Engineer: How does an antibody grip a surface that mixes lysines, arginines and an aspartate with nonpolar side chains and exposed backbone? That is the problem at this site on a DUF3718 domain-containing protein from Ferrimonas.

The target: MKALTLTAVTLAASLAIPAQAAMTSAMEQSLIATCKASLTDSKLRFNKTMKVYRVNPYRVLDKLVCNGEDIATFAENHGASNNADYIRDRFLPGRVTIQDIAMHSNHLEVWFEQ

The starting Fv: VH: QVQLQESGPGLVKPSETLSLTCTVSGFSIDDYDVHWVRQAPGKGLEWLGVISMLGYTLYNTPFTSRLTISVDTSKNQFSLKLSSVTAADTAVYYCARDDDGSFDHWGQGTLVTVSS VL: EIVLTQSPDFQSVTPKEKVTITCRASQSVSKQLHWYQQKPDQSPKLLIKHVSKLESGIPSRFSGSGSGTDFTLTINSLEAEDAATYYCQQGRRSKATFGQGTKLEIK

Modelled complex:
């Protein structure tokens, strides 16, 4: 009975830790402006801000976290209920919670002074 | 006064491209989405797609491979192109202004017939 | 895909009667449910937006109600001029879907 011992060469595969995509200063400014514009409770000002900053609401708003809240909840909790409803109805696939956003690796979180 | 008006050829041959223009006035195209809707003779309304005031397009799923919607802001015009048409594409074509999800103003519609 | 199903497809009605048309969505459309009137050879006309908000210039005999998936258009005292086809439409995610339509005829 002969046991062949294979010496496993442990290649230290350098696990390329995926670099978490860093938010550019310009992108951060655009997202902060979008969060702030939601608080105006003006659909017109909100839309104009997204246009000026080239924010695609269909790709961005379901991932956007404003000072720890999803953008629709952020607007609602700050008295901008018309923009909260507008965002939920026209840009989101359904009600989006902070837990739903946190489970996605590509969420967009900004912090700013209100 | 808000107005939308469709224009284009009333007759298109099978396999060709249907091309329509919607000319708008009385509102800023930067503030409203514009949709294309069609209605086959004796049938209901069928949504084709939208170009948003932000410049993004969304298409009804059956049309994604054949439909192009665009805007020319200098002319206040929206365009629809539908390629590879058949008799099933015979319809009245409307453009309509979207205000927060409802279509508050419509063009008069233009009949396009697909026939040899 | 959101499907809107109207009921009835067709109704013949006497003037001054109350008419009810229903629209059922395959999934919640929130408040993004709107109603249109279309007469032969005319463009659709917006009657009611966001479930229950009457569009400017529309007679008060028209009203809307409902929530989520089940919606109703009511015409309280039908006039002869109300003979038309009626459509519901949803506007979720900046898209649109129409119901199949309800044709009203007046006797």
């Amino acid at each position: 009975m002969k046991a062949l011992t294979l010496t496993a060469v442990t290649l230290a595969a350098s696990l390329a830790i995926p670099a978490q995509a860093a938010m550019t200063s310009a992108m951060e400014q655009s997202l902060i402006a979008t969060c702030k514009a939601s608080l105006t409770d003006s659909k017109l000002r909100f839309n104009k801000t997204m246009k000026v900053y080239r924010v695609n609401p269909y790709r961005v708003l379901d991932k956007l976290v404003c000072n720890g809240e999803d953008i629709a909840t952020f607007a609602e909790n700050h008295g901008a209920s018309n923009n909260a409803d507008y965002i939920r109805d026209r840009f989101l696939p359904g009600r989006v919670t902070i837990q739903d956003i946190a489970m996605h690796s590509n969420h967009l979180e900004v912090w700013f002074e209100q | 006064q808000v107005q939308l008006q469709e224009s284009g050829p009333g007759l298109v041959k099978p396999s060709e491209t249907l091309s329509l223009t919607c000319t708008v006035s009385g509102f800023s195209i930067d503030d409203y989405d514009v949709h294309w809707v069609r209605q086959a003779p004796g049938k209901g309304l069928e949504w084709l797609g939208v170009i948003s005031m932000l410049g993004y397009t969304l298409y009804n799923t059956p049309f994604t491979s054949r439909l192009t919607i665009s805007v020319d802001t200098s002319k206040n015009q929206f365009s629809l192109k539908l390629s590879s048409v058949t008799a099933a594409d015979t319809a009245v074509y409307y453009c309509a202004r979207d205000d927060d999800g409802s279509f508050d103003h419509w063009g008069q519609g233009t009949l396009v017939t697909v026939s040899s | 895909e959101i499907v809107l199903t109207q009921s009835p497809d067709f109704q013949s009605v006497t003037p001054k009667e109350k008419v009810t048309i229903t629209c059922r969505a395959s999934q919640s459309v929130s408040k993004q449910l709107h109603w249109y009137q279309q007469k032969p050879d005319q463009s659709p006309k917006l009657l009611i937006k966001h479930v229950s908000k009457l569009e400017s210039g529309i007679p008060s005999r028209f009203s809307g109600s409902g929530s989520g998936t089940d919606f109703t258009l009511t015409i309280n005292s039908l006039e002869a001029e109300d003979a038309a086809t009626y459509y519901c439409q949803q506007g979720r995610r900046s898209k649109a879907t129409f119901g199949q339509g309800t044709k009203l005829e007046i006797k």

Analyst: All structures and binding effects here are computed predictions, not measurements. HC and LC mark the antibody's heavy and light chains, each numbered sequentially.

Engineer: HC Leu54 rests against target Met50, Lys51 and Pro57. Does serine in its place make a better binder?

Analyst: No, it is predicted far worse. Serine only grazes target Lys51, and the lost packing seems costly in this background.

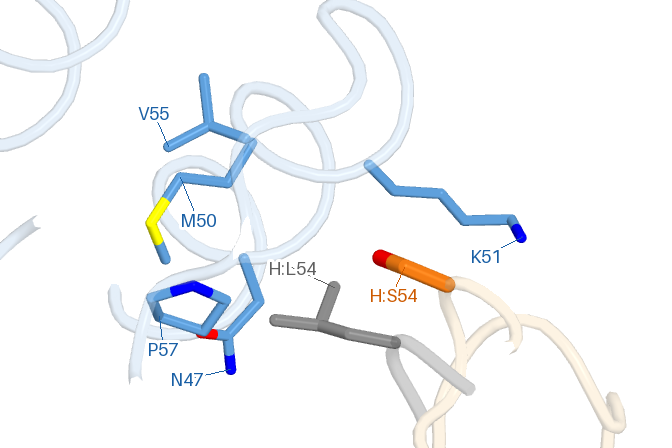
Serine (orange) in place of HC Leu54 (gray), with target Met50, Lys51 and Pro57 (blue). Dashes in these pictures mark polar contacts in a single prediction; the text goes by what most predictions agree on, which may be fewer bonds.

Engineer: Tighter or looser with asparagine in place of HC Asp31, which touches target Leu44?

Analyst: Neither, by prediction, so the start remains the working design. The Leu44 contact fades and HC Asp100 leaves target Lys43, apparently at little cost.

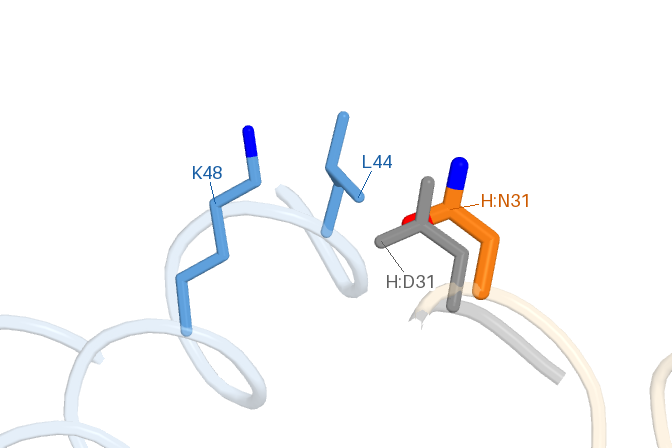
Asparagine in place of HC Asp31, with target Leu44 and Lys48.

Engineer: Is serine in place of HC Leu54 favourable alongside isoleucine in place of LC Gln32, which touches target Asp89?

Analyst: Yes, predicted favourable, and this becomes the working design. Ile32 keeps that contact and Ser54 meets target Asn47. HC Ser52 reaches target Tyr58, and HC Tyr56 gains target Val55 and a hydrogen bond to Arg54's backbone, though hydrogen bonds to Lys51 and Asp89 go. Since serine alone hurts, isoleucine appears to make the difference.

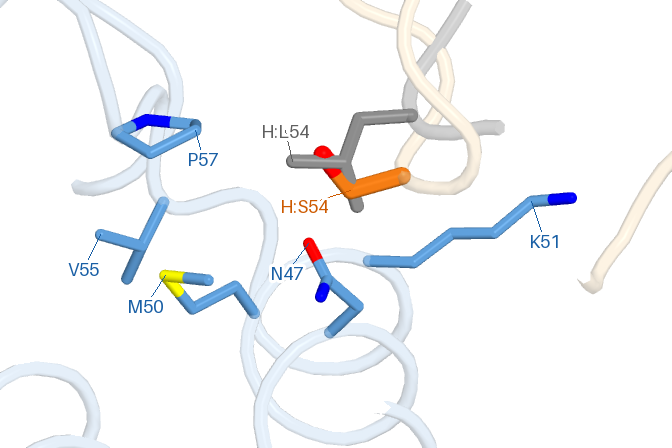
Serine in place of HC Leu54, with target Asn47, Lys51 and Pro57.

Engineer: HC Asp30 pairs with target Lys51, and HC Met53 touches target Lys43 and Asn47. Is the target held more firmly with tryptophan and tyrosine in their respective places?

Analyst: No, far less firmly in the prediction, with no reliable pose. Lost charge pairing or added bulk could be responsible.

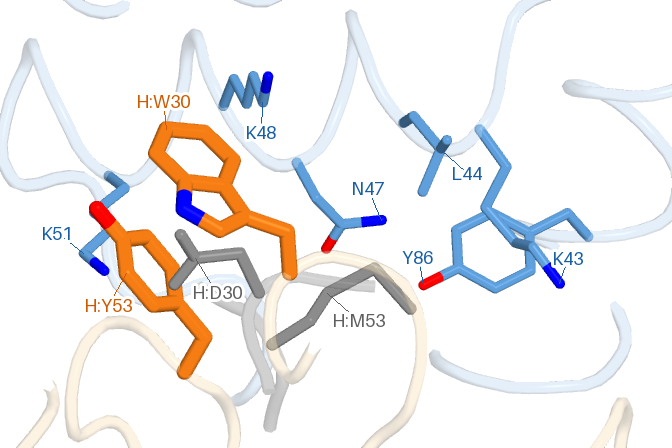
Tryptophan and tyrosine in place of HC Asp30 and Met53, overlaid on the earlier pose with target Asn47 and Lys51.

Engineer: Does serine in place of HC Asp30, target Lys51's partner, tighten binding?

Analyst: No, predicted binding is weaker. Serine merely brushes target Leu44, suggesting the salt bridge matters.

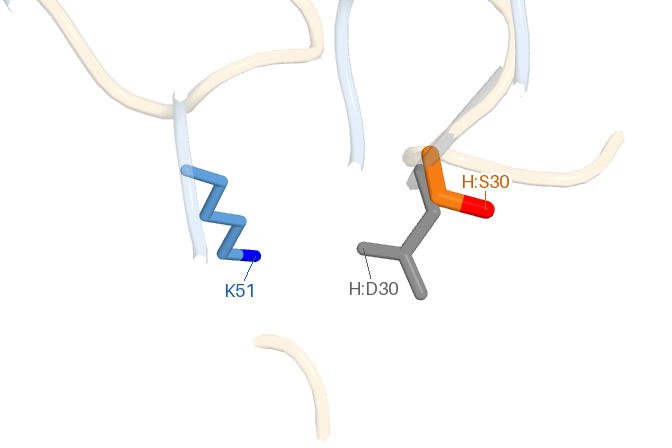
Serine in place of HC Asp30, with target Lys51.

Engineer: Take serine in place of HC Thr57, alanine in place of both HC Asp98 and LC Ser94, and tyrosine in place of LC Arg92. Thr57 grazes target Tyr58, Asp98 and Ser94 bond to target Arg90, and Arg92 pairs with target Asp89. A better binder?

Analyst: No, predicted worse. Tyr92 and Ala94 still touch the target, but both salt bridges and hydrogen bonds to its backbone vanish. That probably outweighs a new bridge from HC Asp100 to target Lys43.

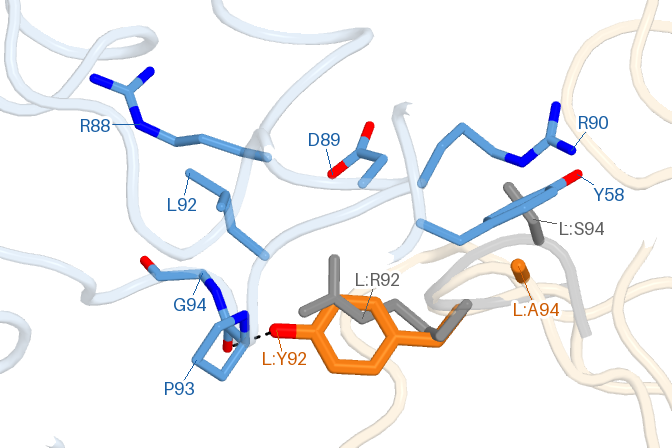
Tyrosine and alanine in place of LC Arg92 and Ser94, with target Tyr58, Asp89 and Arg90.

Engineer: HC Ser54 touches target Asn47, and HC Tyr56 lies along target Arg54 through Tyr58. Tighter or looser with leucine and phenylalanine in their respective places?

Analyst: Far looser, as modelled. Leucine regains its packing, but phenylalanine loses target Tyr58 and the bond to Arg54's backbone. The missing hydroxyl may matter, though neither mutation is isolated.

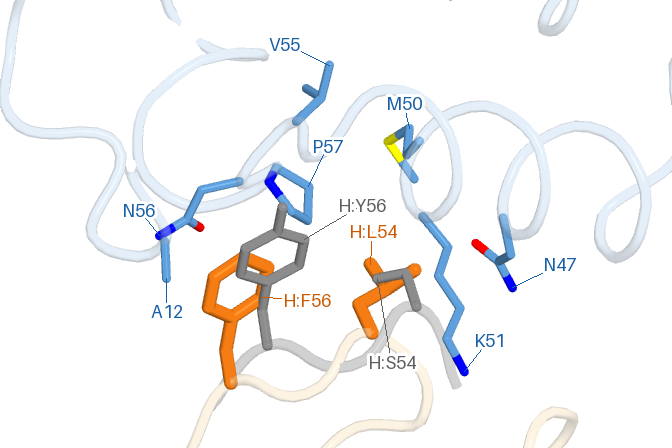
Leucine and phenylalanine in place of HC Ser54 and Tyr56, with target Met50, Asn56 and Pro57.

Engineer: Consider valine in place of HC Asp98, leucine in place of HC Phe103, glutamine in place of LC Ile32 and glutamate in place of LC Lys95. Only Asp98 and Ile32 have steady contacts, with target Arg90 and Asp89 respectively. Favourable?

Analyst: No, predicted strongly unfavourable, without a dependable pose. Removing a partner of Arg90 and undoing the isoleucine are both plausible causes.

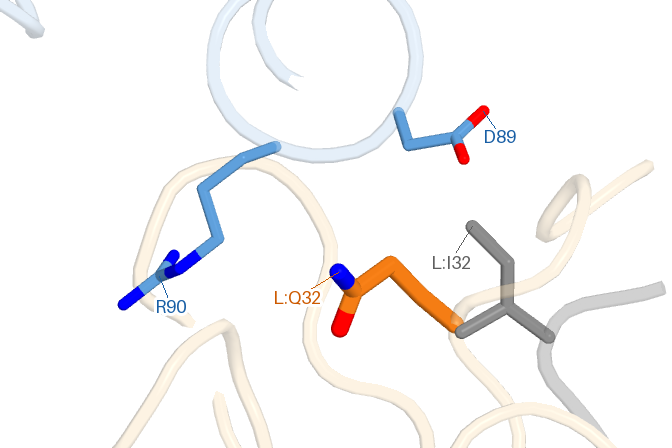
Glutamine in place of LC Ile32, with target Asp89 and Arg90.

Engineer: LC Arg93 bonds backbone to backbone with target Asp89 and leans on Leu92 and Pro93. A firmer hold with valine in its place?

Analyst: No, a far weaker one is expected, and no clear pose emerges. A short, branched side chain may lack the reach or disturb the backbone pairing.

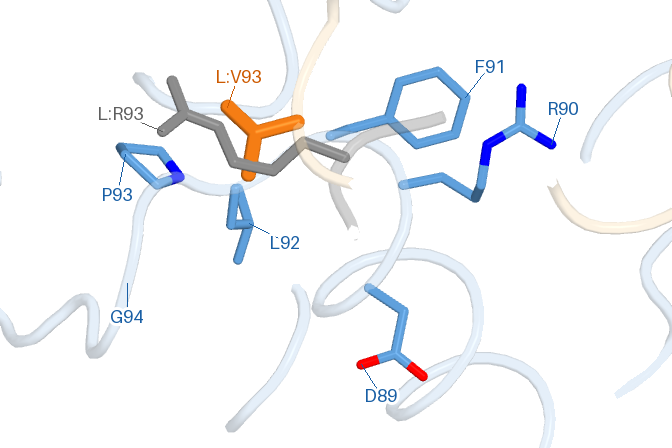
Valine in place of LC Arg93, with target Asp89, Leu92 and Pro93.

Engineer: LC Ser94 touches target Tyr58 and hydrogen-bonds to Arg90's backbone. Does glutamine in its place bind more tightly?

Analyst: No, computed binding is far weaker and the pose uncertain. Glutamine is probably too long for serine's close-range bond.

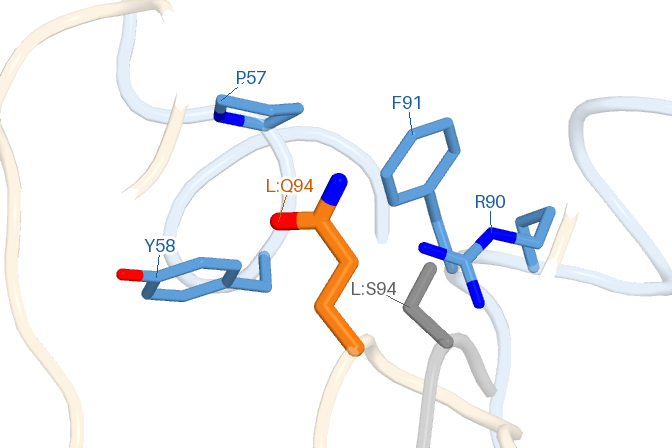
Glutamine in place of LC Ser94, with target Tyr58 and Arg90.

Engineer: Take leucine in place of both HC Ser52 and Ser54, threonine in place of HC Tyr56, and aspartate in place of LC Arg93. The originals touch target Tyr58, Asn47, Pro57 and Pro93, respectively. A better candidate?

Analyst: No, predicted far worse, with no trustworthy pose. Losing the tyrosine and arginine packing may contribute.

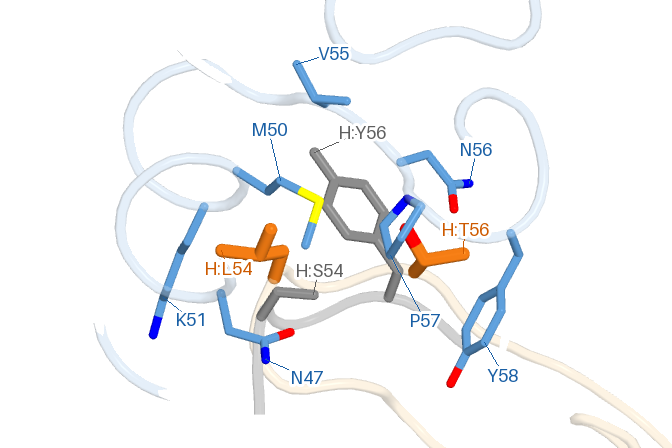
Leucine and threonine in place of HC Ser54 and Tyr56, overlaid on the earlier pose with target Asn47, Pro57 and Tyr58.

Engineer: Tighter or looser with lysine in place of HC Ser54, which touches target Asn47?

Analyst: Far looser, by prediction. The pose is unresolved, but a long, positive side chain might be repelled by target Lys51.

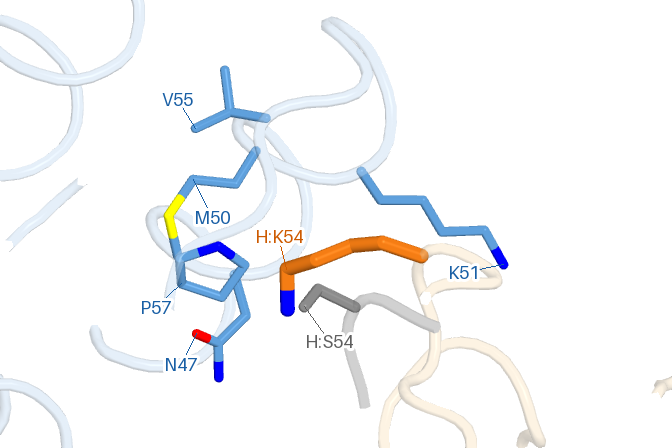
Lysine in place of HC Ser54, with target Asn47 and Lys51.

Engineer: Now valine, aspartate and glutamate in place of HC Ser52, Ser54 and Gly101, with tyrosine in place of LC Ser94. The serines contact target Tyr58, Asn47 and Arg90, and the glycine grazes Arg90. Favourable?

Analyst: No, predicted very unfavourable, with no settled pose. Every replacement is larger, so crowding is plausible.

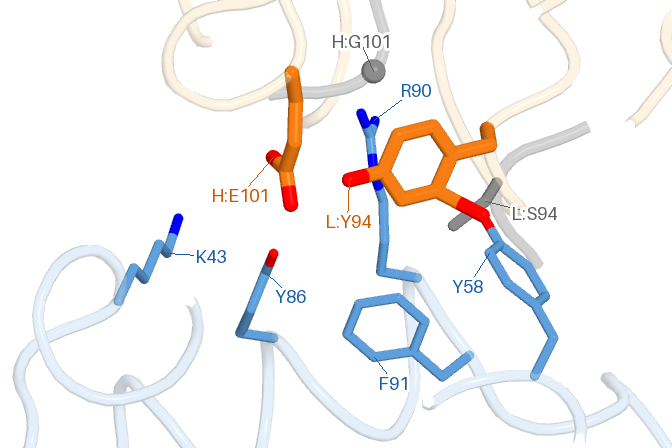
Glutamate in place of HC Gly101 and tyrosine in place of LC Ser94, with target Tyr58 and Arg90.

Engineer: On the present working design, does asparagine in place of HC Asp31, against target Leu44, give a firmer hold?

Analyst: Yes, predicted firmer, and it is carried forward. Asparagine keeps Leu44, HC Asp100 pairs with target Lys43, and LC Gly91's backbone bonds to target Arg90, which loses its bridge to HC Asp33. The earlier neutral result suggests the benefit depends on context.

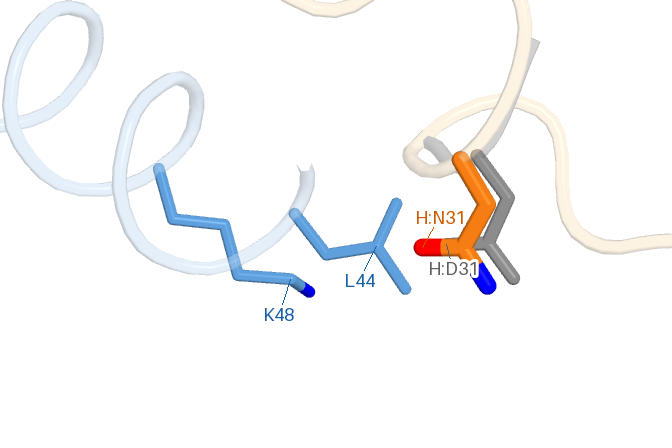
Asparagine in place of HC Asp31, with target Leu44 and Lys48.

Engineer: Take asparagine in place of HC Asp30, phenylalanine in place of both HC Asn31 and Tyr56, and threonine in place of LC Ser94. The originals contact target Lys51, Leu44, Val55 through Tyr58, and Arg90, respectively. Does it bind more tightly?

Analyst: No, modelled binding is weaker. Both phenylalanines pack and threonine adds a hydrogen bond to Arg90, but the salt bridges to target Lys51 and Lys43 go, which may explain it.

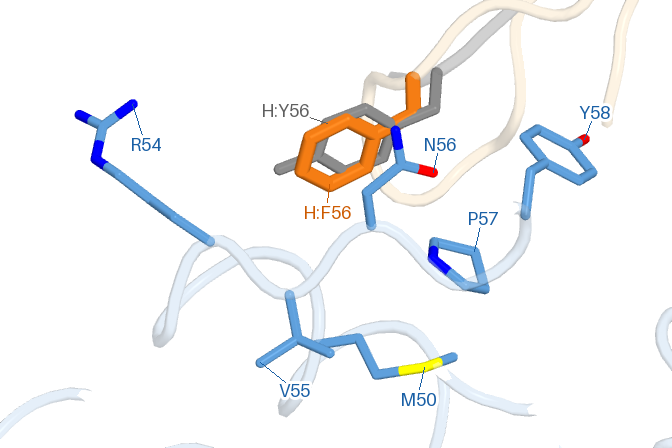
Phenylalanine in place of HC Tyr56, with target Arg54 through Tyr58.

Engineer: HC Ser52 touches target Tyr58, and LC Ser30 grazes target Asp89. Is glycine in place of each better?

Analyst: No, predicted far worse, without a credible pose. Glycines may loosen the loops, but such modest contacts hardly explain the drop.

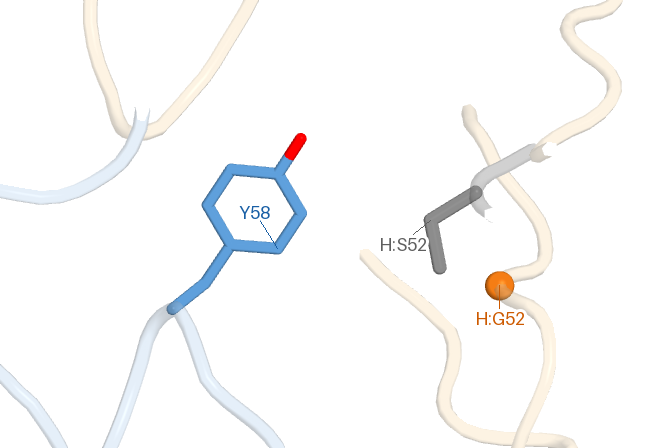
Glycine in place of HC Ser52, with target Tyr58.

Engineer: Tighter or looser with tryptophan in place of both HC Asp30, target Lys51's partner, and HC Leu58, which touches target Tyr58?

Analyst: Far looser, as computed, with no convincing pose. That fits the other losses of Asp30, though bulk at either position could contribute.

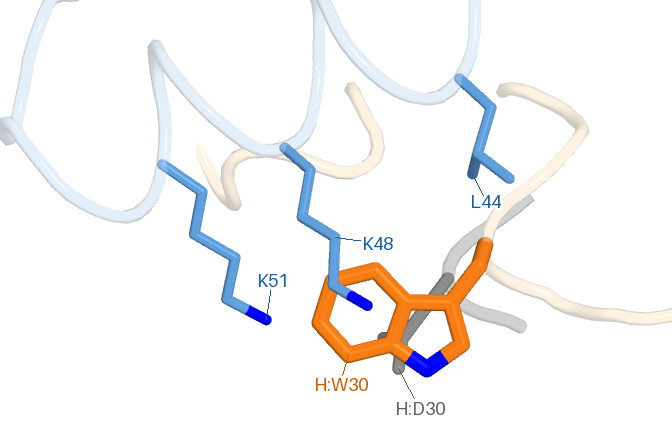
Tryptophan in place of HC Asp30, with target Leu44, Lys48 and Lys51.

Engineer: Take glycine in place of HC Ser52 and LC Ser30 again, adding serine in place of HC Thr57, which grazes target Tyr58, and leucine in place of HC Phe103, which lacks steady contact. Favourable?

Analyst: Yes, predicted favourable, and all are kept. The new residues scarcely meet the target, but HC Asp33 regains target Arg90 and HC Ser54 reaches target Pro57. Since the glycines alone hurt, Ser57, Leu103 or both seem to compensate, perhaps by repositioning the loops.

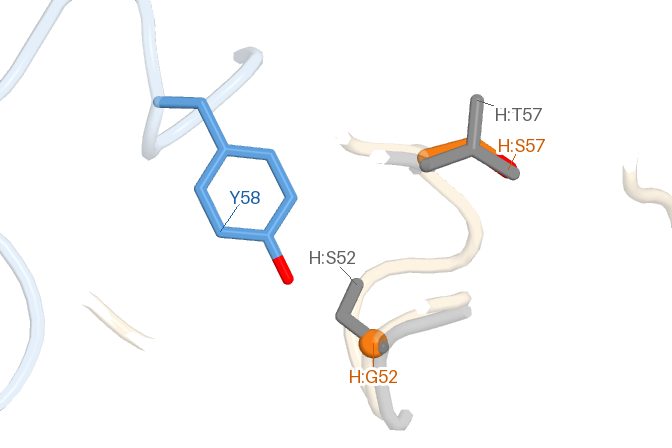
Glycine and serine in place of HC Ser52 and Thr57, with target Tyr58.

Engineer: Which design is best overall?

Analyst: That candidate, predicted to bind far better than the start, with a confidently modelled interface. It carries HC Asn31, Gly52, Ser54, Ser57 and Leu103, plus LC Gly30 and Ile32.

Its sequence: VH: QVQLQESGPGLVKPSETLSLTCTVSGFSIDNYDVHWVRQAPGKGLEWLGVIGMSGYSLYNTPFTSRLTISVDTSKNQFSLKLSSVTAADTAVYYCARDDDGSLDHWGQGTLVTVSS VL: EIVLTQSPDFQSVTPKEKVTITCRASQSVGKILHWYQQKPDQSPKLLIKHVSKLESGIPSRFSGSGSGTDFTLTINSLEAEDAATYYCQQGRRSKATFGQGTKLEIK

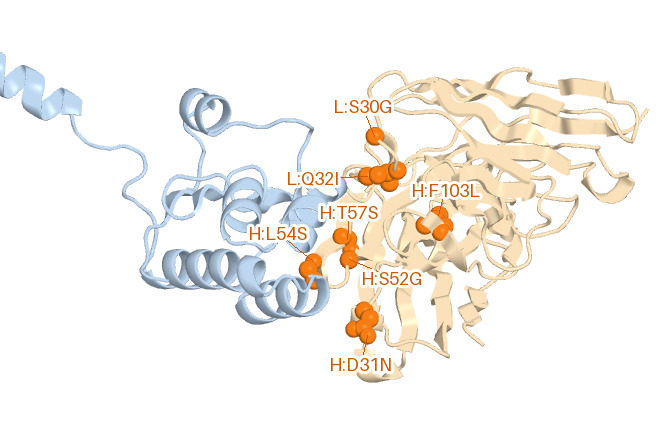
The final complex, with the target pale blue, the binder pale orange and side chains that differ from the start as orange spheres.

Engineer: What does this target want from a binder?

Analyst: The predictions favour aspartates facing its positive charges: HC Asp30 at target Lys51, HC Asp33 and Asp98 at Arg90, and HC Asp100 at Lys43. They favour LC Arg92, Arg93 and a small Ser94 to grip the target backbone around Asp89, with nonpolar LC Ile32 alongside. Aromatic HC Tyr56 and aliphatic Leu58 cover the patch around target Tyr58.

They disfavour removing the charge at HC 30, lysine at HC 54, valine at LC 93 and long side chains at LC 94. They also favour judging mutations in combination, since serine at HC 54 and the paired glycines appear in improved designs only with other changes.